A surface rich in arginine and lysine poses a chemical problem for a binder. Its charged groups are well served by water, and so are the exposed backbone groups between them, so any side chain that covers them must repay the lost hydration. The site here, on a DUF3368 domain-containing protein from unclassified Anaerolineae, is such a surface, formed mainly by helices and a loop. Nothing is measured in a lab: structures and outcomes alike are computed.

Target sequence: MIVVSNAGPLIALGKLGQLGLLLRLYDRILIPREVYHEVVVNGLRLGAPDAHAVDFLVRQGSIQVVDVTLPTPLPDWALPIDAGEVEVIVLGQHRKADWVLIDNAHARRAAHQAGLSPKGTVGVLLAAFRQDYLSVRELELLIETIKGRPELWISERLCNQALAQARREA

Starting binder, an 80-residue minibinder: SVVKKVMKKFGIDNKEFEEQAELLMKDLQKAYDKNGGLTEKQFYKVYDQHQEELDNHLDVLGVDVTKVSKEMKKEFLKSN

In silico complex, binder last:
Amino acid sequence: MIVVSNAGPLIALGKLGQLGLLLRLYDRILIPREVYHEVVVNGLRLGAPDAHAVDFLVRQGSIQVVDVTLPTPLPDWALPIDAGEVEVIVLGQHRKADWVLIDNAHARRAAHQAGLSPKGTVGVLLAAFRQDYLSVRELELLIETIKGRPELWISERLCNQALAQARREA
Amino acid sequence: SVVKKVMKKFGIDNKEFEEQAELLMKDLQKAYDKNGGLTEKQFYKVYDQHQEELDNHLDVLGVDVTKVSKEMKKEFLKSN
């Protein structure tokens, strides 16, 4: 499976110490240059430990940075979203990504309109749980950590839905 | 119903998803009746009002949002 990731899921998984789940779940992990700049370049300037973790995976070749050529003119779905999000969707179309990793609602809508399949951070954690890479207890602890970190911008409602679903499956 | 057919196709067994998808179908029917049909843009204008809640359920269920929405559109238009 090939995935293209936006900054949000990388930052969230990095702060959770769970970037390794991406390597276990997916064969190729691509990020556009704008996402590398947002997560690694800006994150290293701010001293974020998640920026170091992502940069290590890029330097190892586990995450591939791709320069993206944008269409001219931009499609209608690009108008409400930022440049990094546009690059994620364009790269996803060009590489026929199985998933685009996106948490932001506007960017998820744009991905959907572009014919791509969005998946969020919580969706990645549940995919890992279904593969037995996480126990139900480990998943619960990770989701409770997300709920306690409002800077991740992942809603409490989504977290509670994920907990309820995981318990039904356990 | 359209929702039941889509849920069966994707193996969805979730009451909250069914309830939200039925709300979408009501709004699609209102728009269809008002306009005498639905264009692609009109379908997605209605879908966008429900997208966040449906996405959350489908993310949690591990089901492809885009495949589900395409099937919902197909089955809705088929029934009208």

The binder meets the target through its third and fourth helices and the loop joining them. Each trial alters the template, the best design so far, and is compared with it. Changes are always to the binder, and contact partners numbered 99 or higher belong to the target.

## Trial 1: N56D

N56, on the third helix, rests against the target's L158. With aspartate there, computed binding goes down. D56 keeps that contact and adds a salt bridge to R157, so the contacts alone do not explain the loss. The new charge may cost more in hydration than the bridge repays.

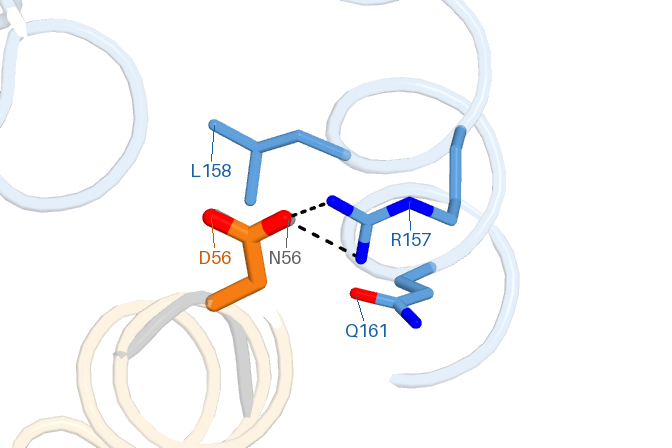
N56D beside the target's R157, L158 and Q161, with the old side chain gray, the new one orange and target residues blue. Only one of the repeated predictions is pictured each time, with dashes for its possible hydrogen bonds; the discussion ignores those that don't recur across predictions.

## Trial 2: D59E

D59, on the same helix, forms a salt bridge with the target's R108, lies against K119 and hydrogen-bonds to the backbone of G120. The glutamate variant scores above the template and replaces it. E59 keeps these interactions and also reaches G123, touching it and hydrogen-bonding to its backbone. The extra methylene probably lets the carboxylate serve both the arginine and the glycines.

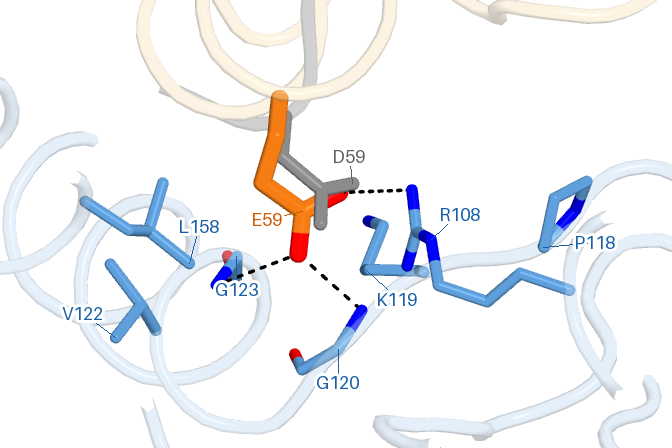
D59E with the target's R108, K119, G120 and G123.

## Trial 3: Q51Y/T66N

Q51, on the third helix, hydrogen-bonds to the target's R109. T66, on the fourth, touches H112, G115 and L116 and bonds to the L116 backbone. Computed binding holds steady, and the template stays. Y51 spreads across R108, R109 and H112, while N66 retains only G115, bonding to its backbone. A gain and a loss may cancel, or both changes may be neutral.

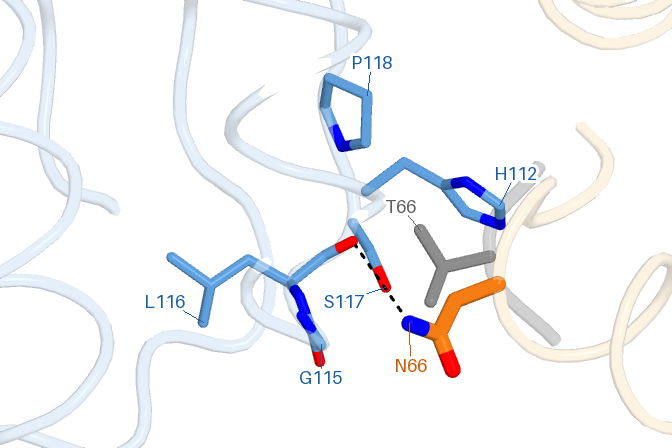
T66N beside the target's H112, G115 and L116.

## Trial 4: V65S

V65, on the fourth helix, only grazes the target's R108 and H112. The variant scores level with the template and is not kept. S65 brushes H112 and P118, suggesting that in this template the valine has little packing to lose.

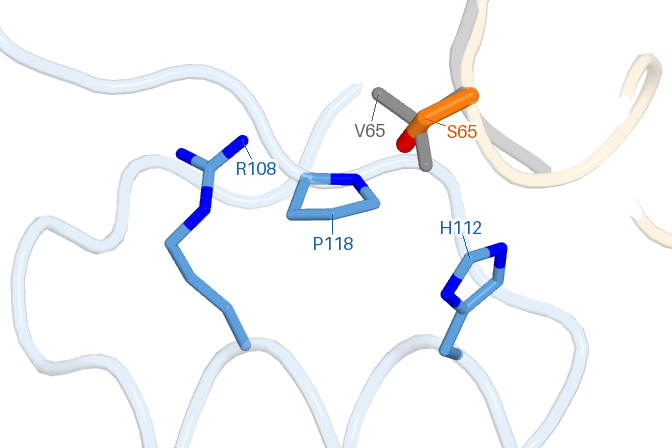
V65S near the target's R108, H112 and P118.

## Trial 5: K41A

K41, on the third helix, has no lasting contact with the target. Predicted binding is essentially unchanged, and so is the template. A41 makes no lasting contact either, as fits a position outside the interface.

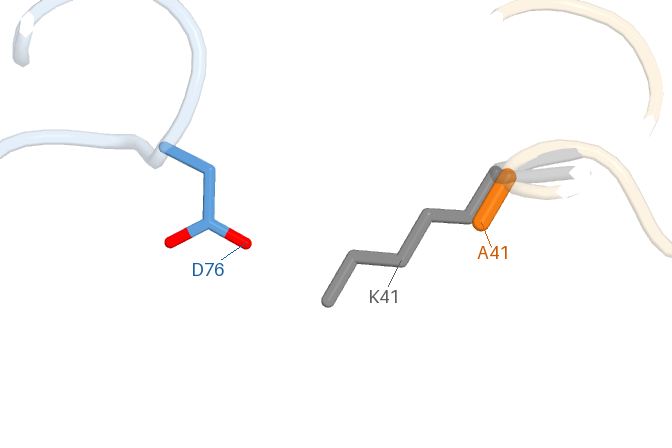
K41A with the target's D76.

## Trial 6: D55A/E59R

The binder's D55 and E59 both form salt bridges with the target's R108. Changing them together brings a large predicted loss, and the binder can no longer be placed reliably. Removing both acids and setting a positive charge near R108 and K119 is the likely cause, though neither change is isolated.

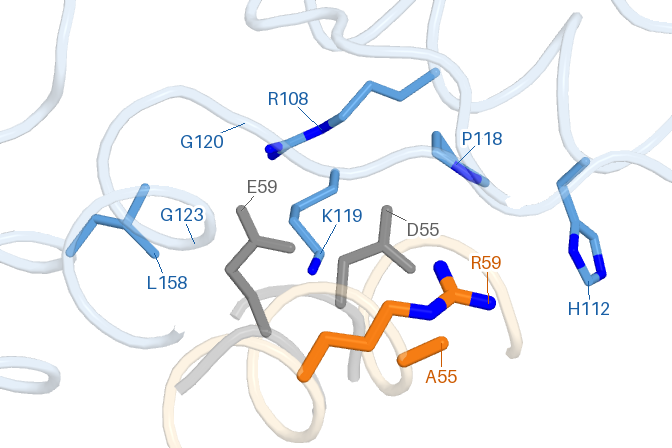
D55A/E59R with the target's R108, K119, G120 and G123.

## Trial 7: D55I

This time only D55, one of the partners of the target's R108, is changed. Computed binding falls steeply. I55 hardly reaches the arginine, and the binder's Y44 and T66 lose contacts with Q113 and H112, respectively. A hydrocarbon cannot pair with that charge, and E59 alone apparently does not compensate.

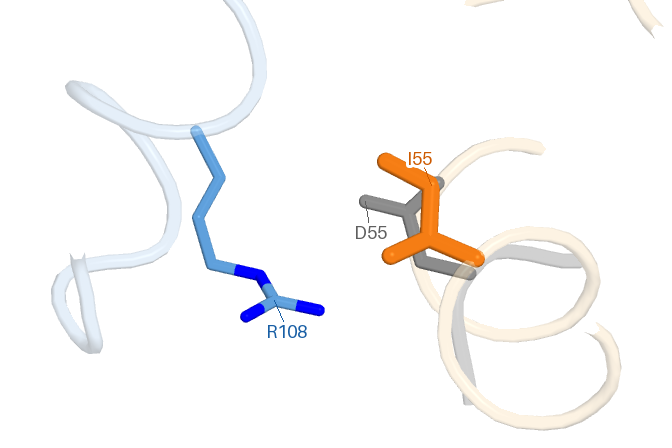
D55I beside the target's R108.

## Trial 8: E59W/T66Q

E59 holds the target's R108 and the backbone of G120 and G123, while T66 bonds to the L116 backbone. The variant scores far below the template, with no dependable model of the complex. A bulky, uncharged indole seems ill suited to the carboxylate's niche, but T66Q may share the blame.

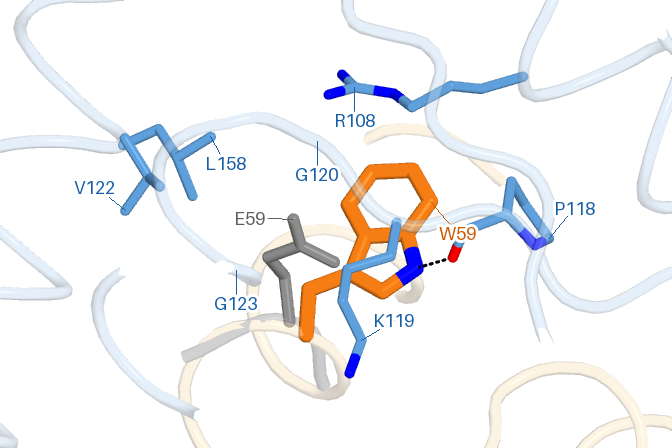
E59W among the target's R108, K119, G120 and G123.

## Trial 9: Q51T/S69N

Q51 bonds to the target's R109, and S69, on the fourth helix, bonds to H112. The pair is predicted to bind much more weakly. T51 has no lasting target contact, N69 touches H112 without the hydrogen bond, and the binder's D48 loses its bond to Q113. Threonine may be too short and asparagine poorly aligned, and either could account for the drop.

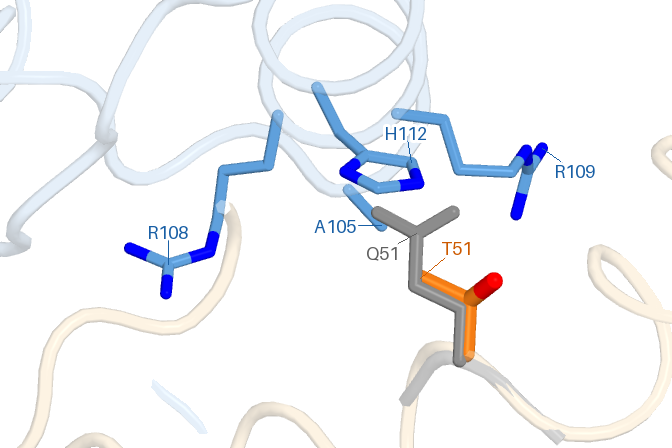
Q51T near the target's R108, R109 and H112.

## Trial 10: E53I/D64S

E53, on the third helix, forms a salt bridge with the target's R157. D64, in the loop, lies against W99 and hydrogen-bonds to S117. Computed binding goes up, and both changes enter the template.

I53 all but loses R157, so that bridge appears dispensable. S64 keeps the aspartate's contacts without its charge, which may be easier to accommodate beside a tryptophan. The binder's V60 now packs against L126, and V65 against H112. The credit belongs to the pair.

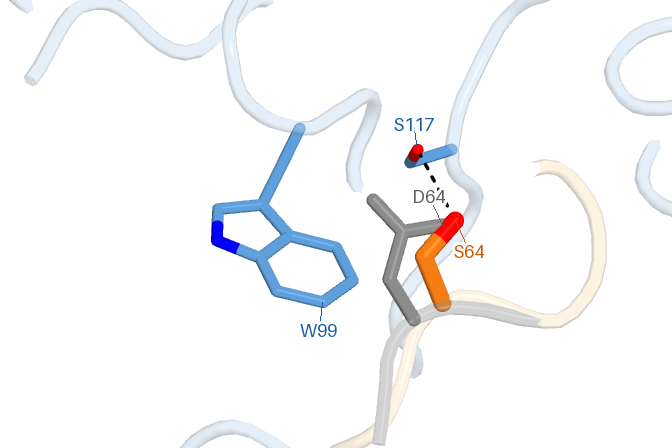
D64S with the target's W99 and S117.

## Trial 11: Y47W/T66S

Y47, on the third helix, leans on the target's H112. T66 touches H112, G115 and L116 and bonds to the L116 backbone. The result is a predicted gain, and both changes are carried forward. W47 still lies against H112, while S66 gives up the packing but keeps the backbone bond and adds a bond to S117. A broader ring, a less hindered hydroxyl or both could be responsible.

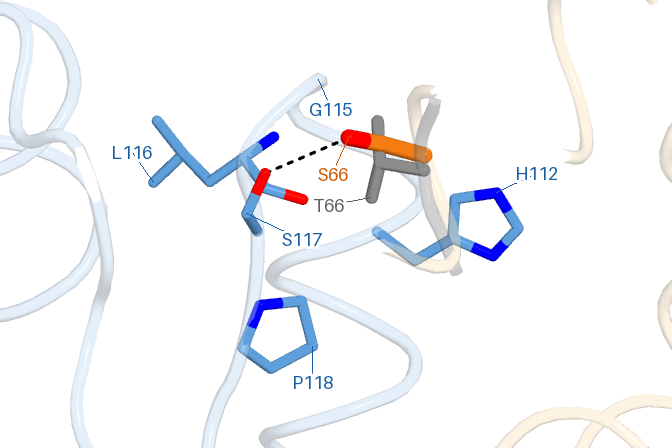
T66S beside the target's H112, G115, L116 and S117.

## Trial 12: S64D/V65S

S64 contacts the target's W99 and S117, and V65 now sits against H112 and P118. The variant scores far below the template. D64 keeps the serine's contacts, but S65 exchanges packing for a hydrogen bond to H112, and the binder's D48–R109 salt bridge and S66–S117 bond disappear. V65S was neutral in trial 4, so the valine may matter more now that it packs, although the restored charge could also contribute.

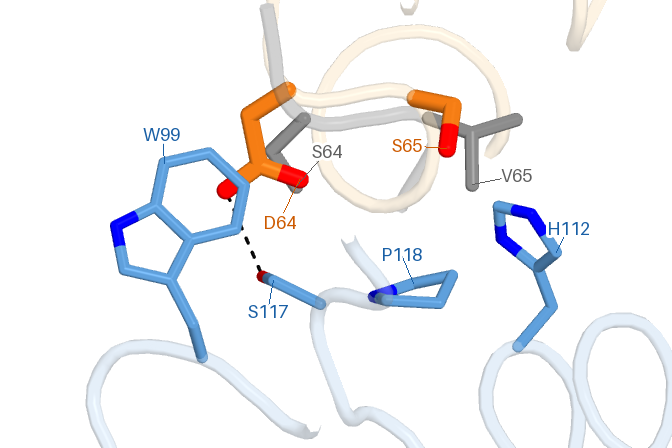
S64D/V65S with the target's W99, H112, S117 and P118.

## Trial 13: E59R/S66R

E59 pairs with the target's R108, and S66 bonds to L116 and S117. With arginine at both positions, computed binding drops sharply and the binder's placement becomes uncertain. Repulsion from this basic surface is a plausible reason, as in trial 6, and crowding at position 66 may add to it.

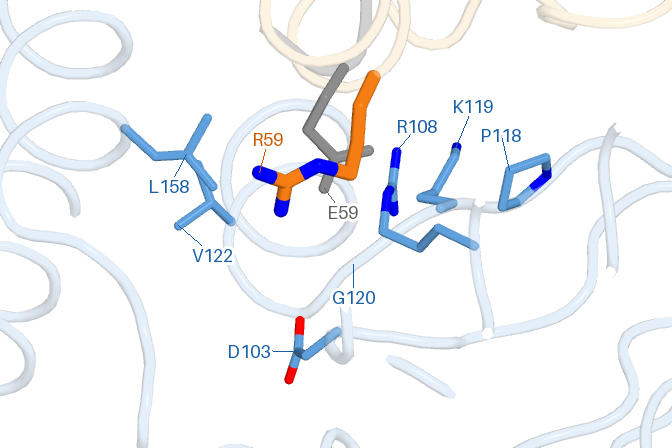
E59R, with the variant laid over the earlier design's position, near the target's R108, K119 and G120.

## Trial 14: Q51R

In the current template, Q51 lies along the target's R109 and hydrogen-bonds to H112. Predicted binding stays about the same, and glutamine is retained. R51 preserves both interactions, though the binder's D55 loses its bridge to R108 and S66 its bond to S117. A long, polar side chain seems acceptable here even when positively charged.

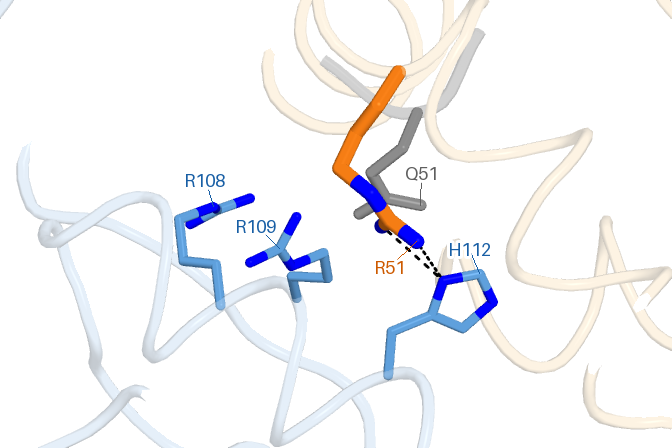
Q51R beside the target's R108, R109 and H112.

## Trial 15: Q51I/K70Q

Q51 contacts the target's R109 and H112, whereas K70, on the fourth helix, only skims G115. The variant is predicted to bind more weakly. I51 touches R109 but cannot bond to H112, Q70 has no lasting contact, and the binder's D48–R109 bridge is lost. Position 51 is the likelier cause given its closer contact, but it is not isolated.

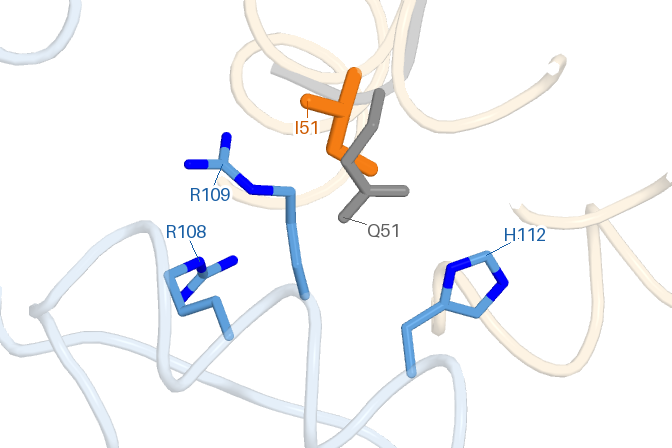
Q51I with the target's R108, R109 and H112.

## Trial 16: Q51I/V65S

Q51 and V65 both meet the target's H112, and they also touch R109 and P118, respectively. Together the changes give a large predicted loss. I51 scarcely touches R109, and position 65 swaps its packing for a backbone hydrogen bond with H112. The drop exceeds that of trial 15, which supports a role for valine in this template.

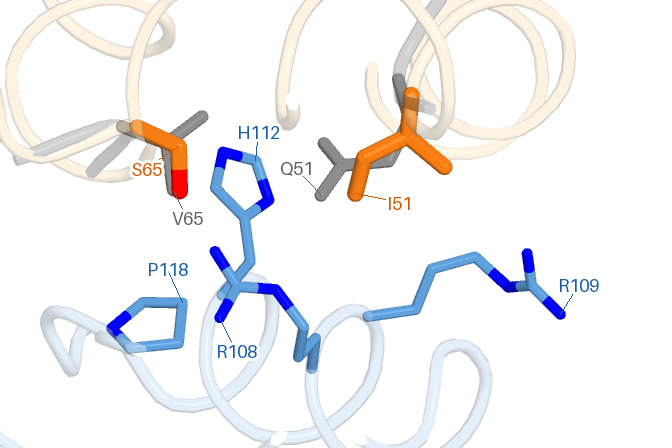
Q51I/V65S near the target's R109, H112 and P118.

## Trial 17: E52W/N56F

On the third helix, E52 makes only glancing contact with the target's R109, and N56 rests on L158. The variant scores far below the template and yields no trustworthy bound structure. With no contacts to inspect, the reason is unclear, though the large rings may keep the helix from settling.

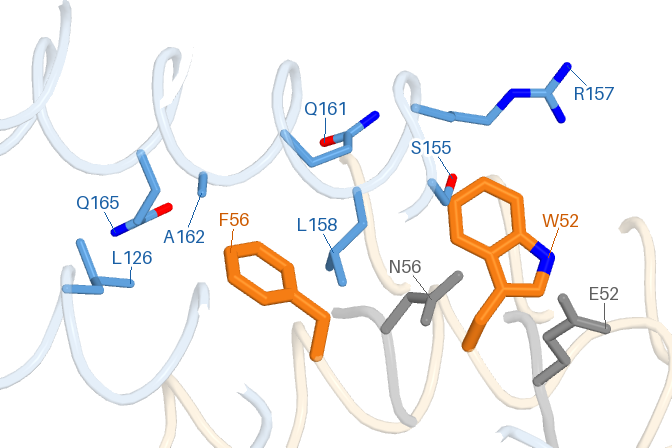
E52W/N56F with the target's R157, L158 and Q161.

## Trial 18: N14D/Y44F

N14, in a loop, lightly touches the target's Q165 and R168, and Y44, on the third helix, grazes H112. Computed binding shows no clear change, so neither is kept. D14 has no lasting contact, while F44 packs against H112 and Q113. Added packing at this edge evidently does not guarantee a gain.

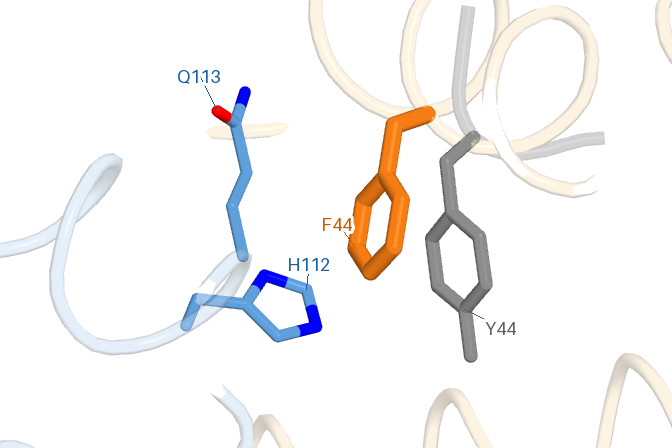
Y44F beside the target's H112 and Q113.

## What the predictions favor

The best design is the template from trial 11, carrying Y47W/E53I/D59E/D64S/T66S. It scores far above the starting binder, and its interface is predicted with confidence.

Final binder: SVVKKVMKKFGIDNKEFEEQAELLMKDLQKAYDKNGGLTEKQFYKVWDQHQEILDNHLEVLGVSVSKVSKEMKKEFLKSN

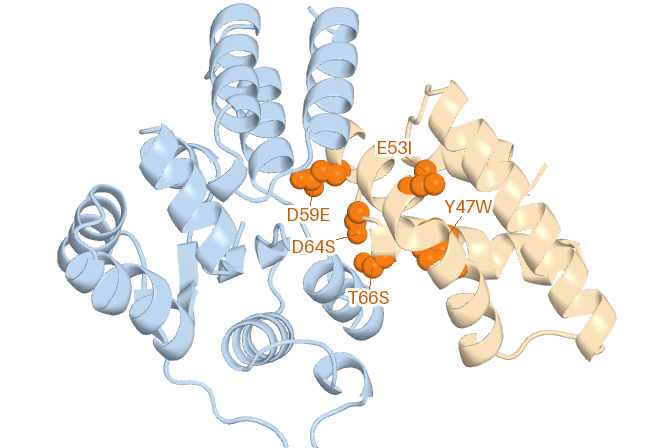
The final complex, with the target pale blue, the binder pale orange and the side chains that differ from the start as orange spheres.

Above all, the predictions favor acids facing the target's R108: aspartate at binder position 55, and glutamate at 59, long enough to reach the backbone of both G120 and G123. Small hydroxyl side chains at 64 and 66 suit the target's loop at L116 and S117.

Around the target's H112, the favored design places an aromatic ring at 47, valine at 65, serine at 69 and a long side chain able to hydrogen-bond at 51. The binder's D48 pairs with R109, H57 bonds to Q161, and V60 packs among L126, Q161, A162 and Q165, although these positions were never varied.

The predictions argue against losing either acid at R108, and against an acid at 56 even though it forms a salt bridge. Combined changes also caution against arginine or tryptophan at 59, large rings at 52 and 56, β-branched residues at 51, and serine at 65 once the valine there is packed.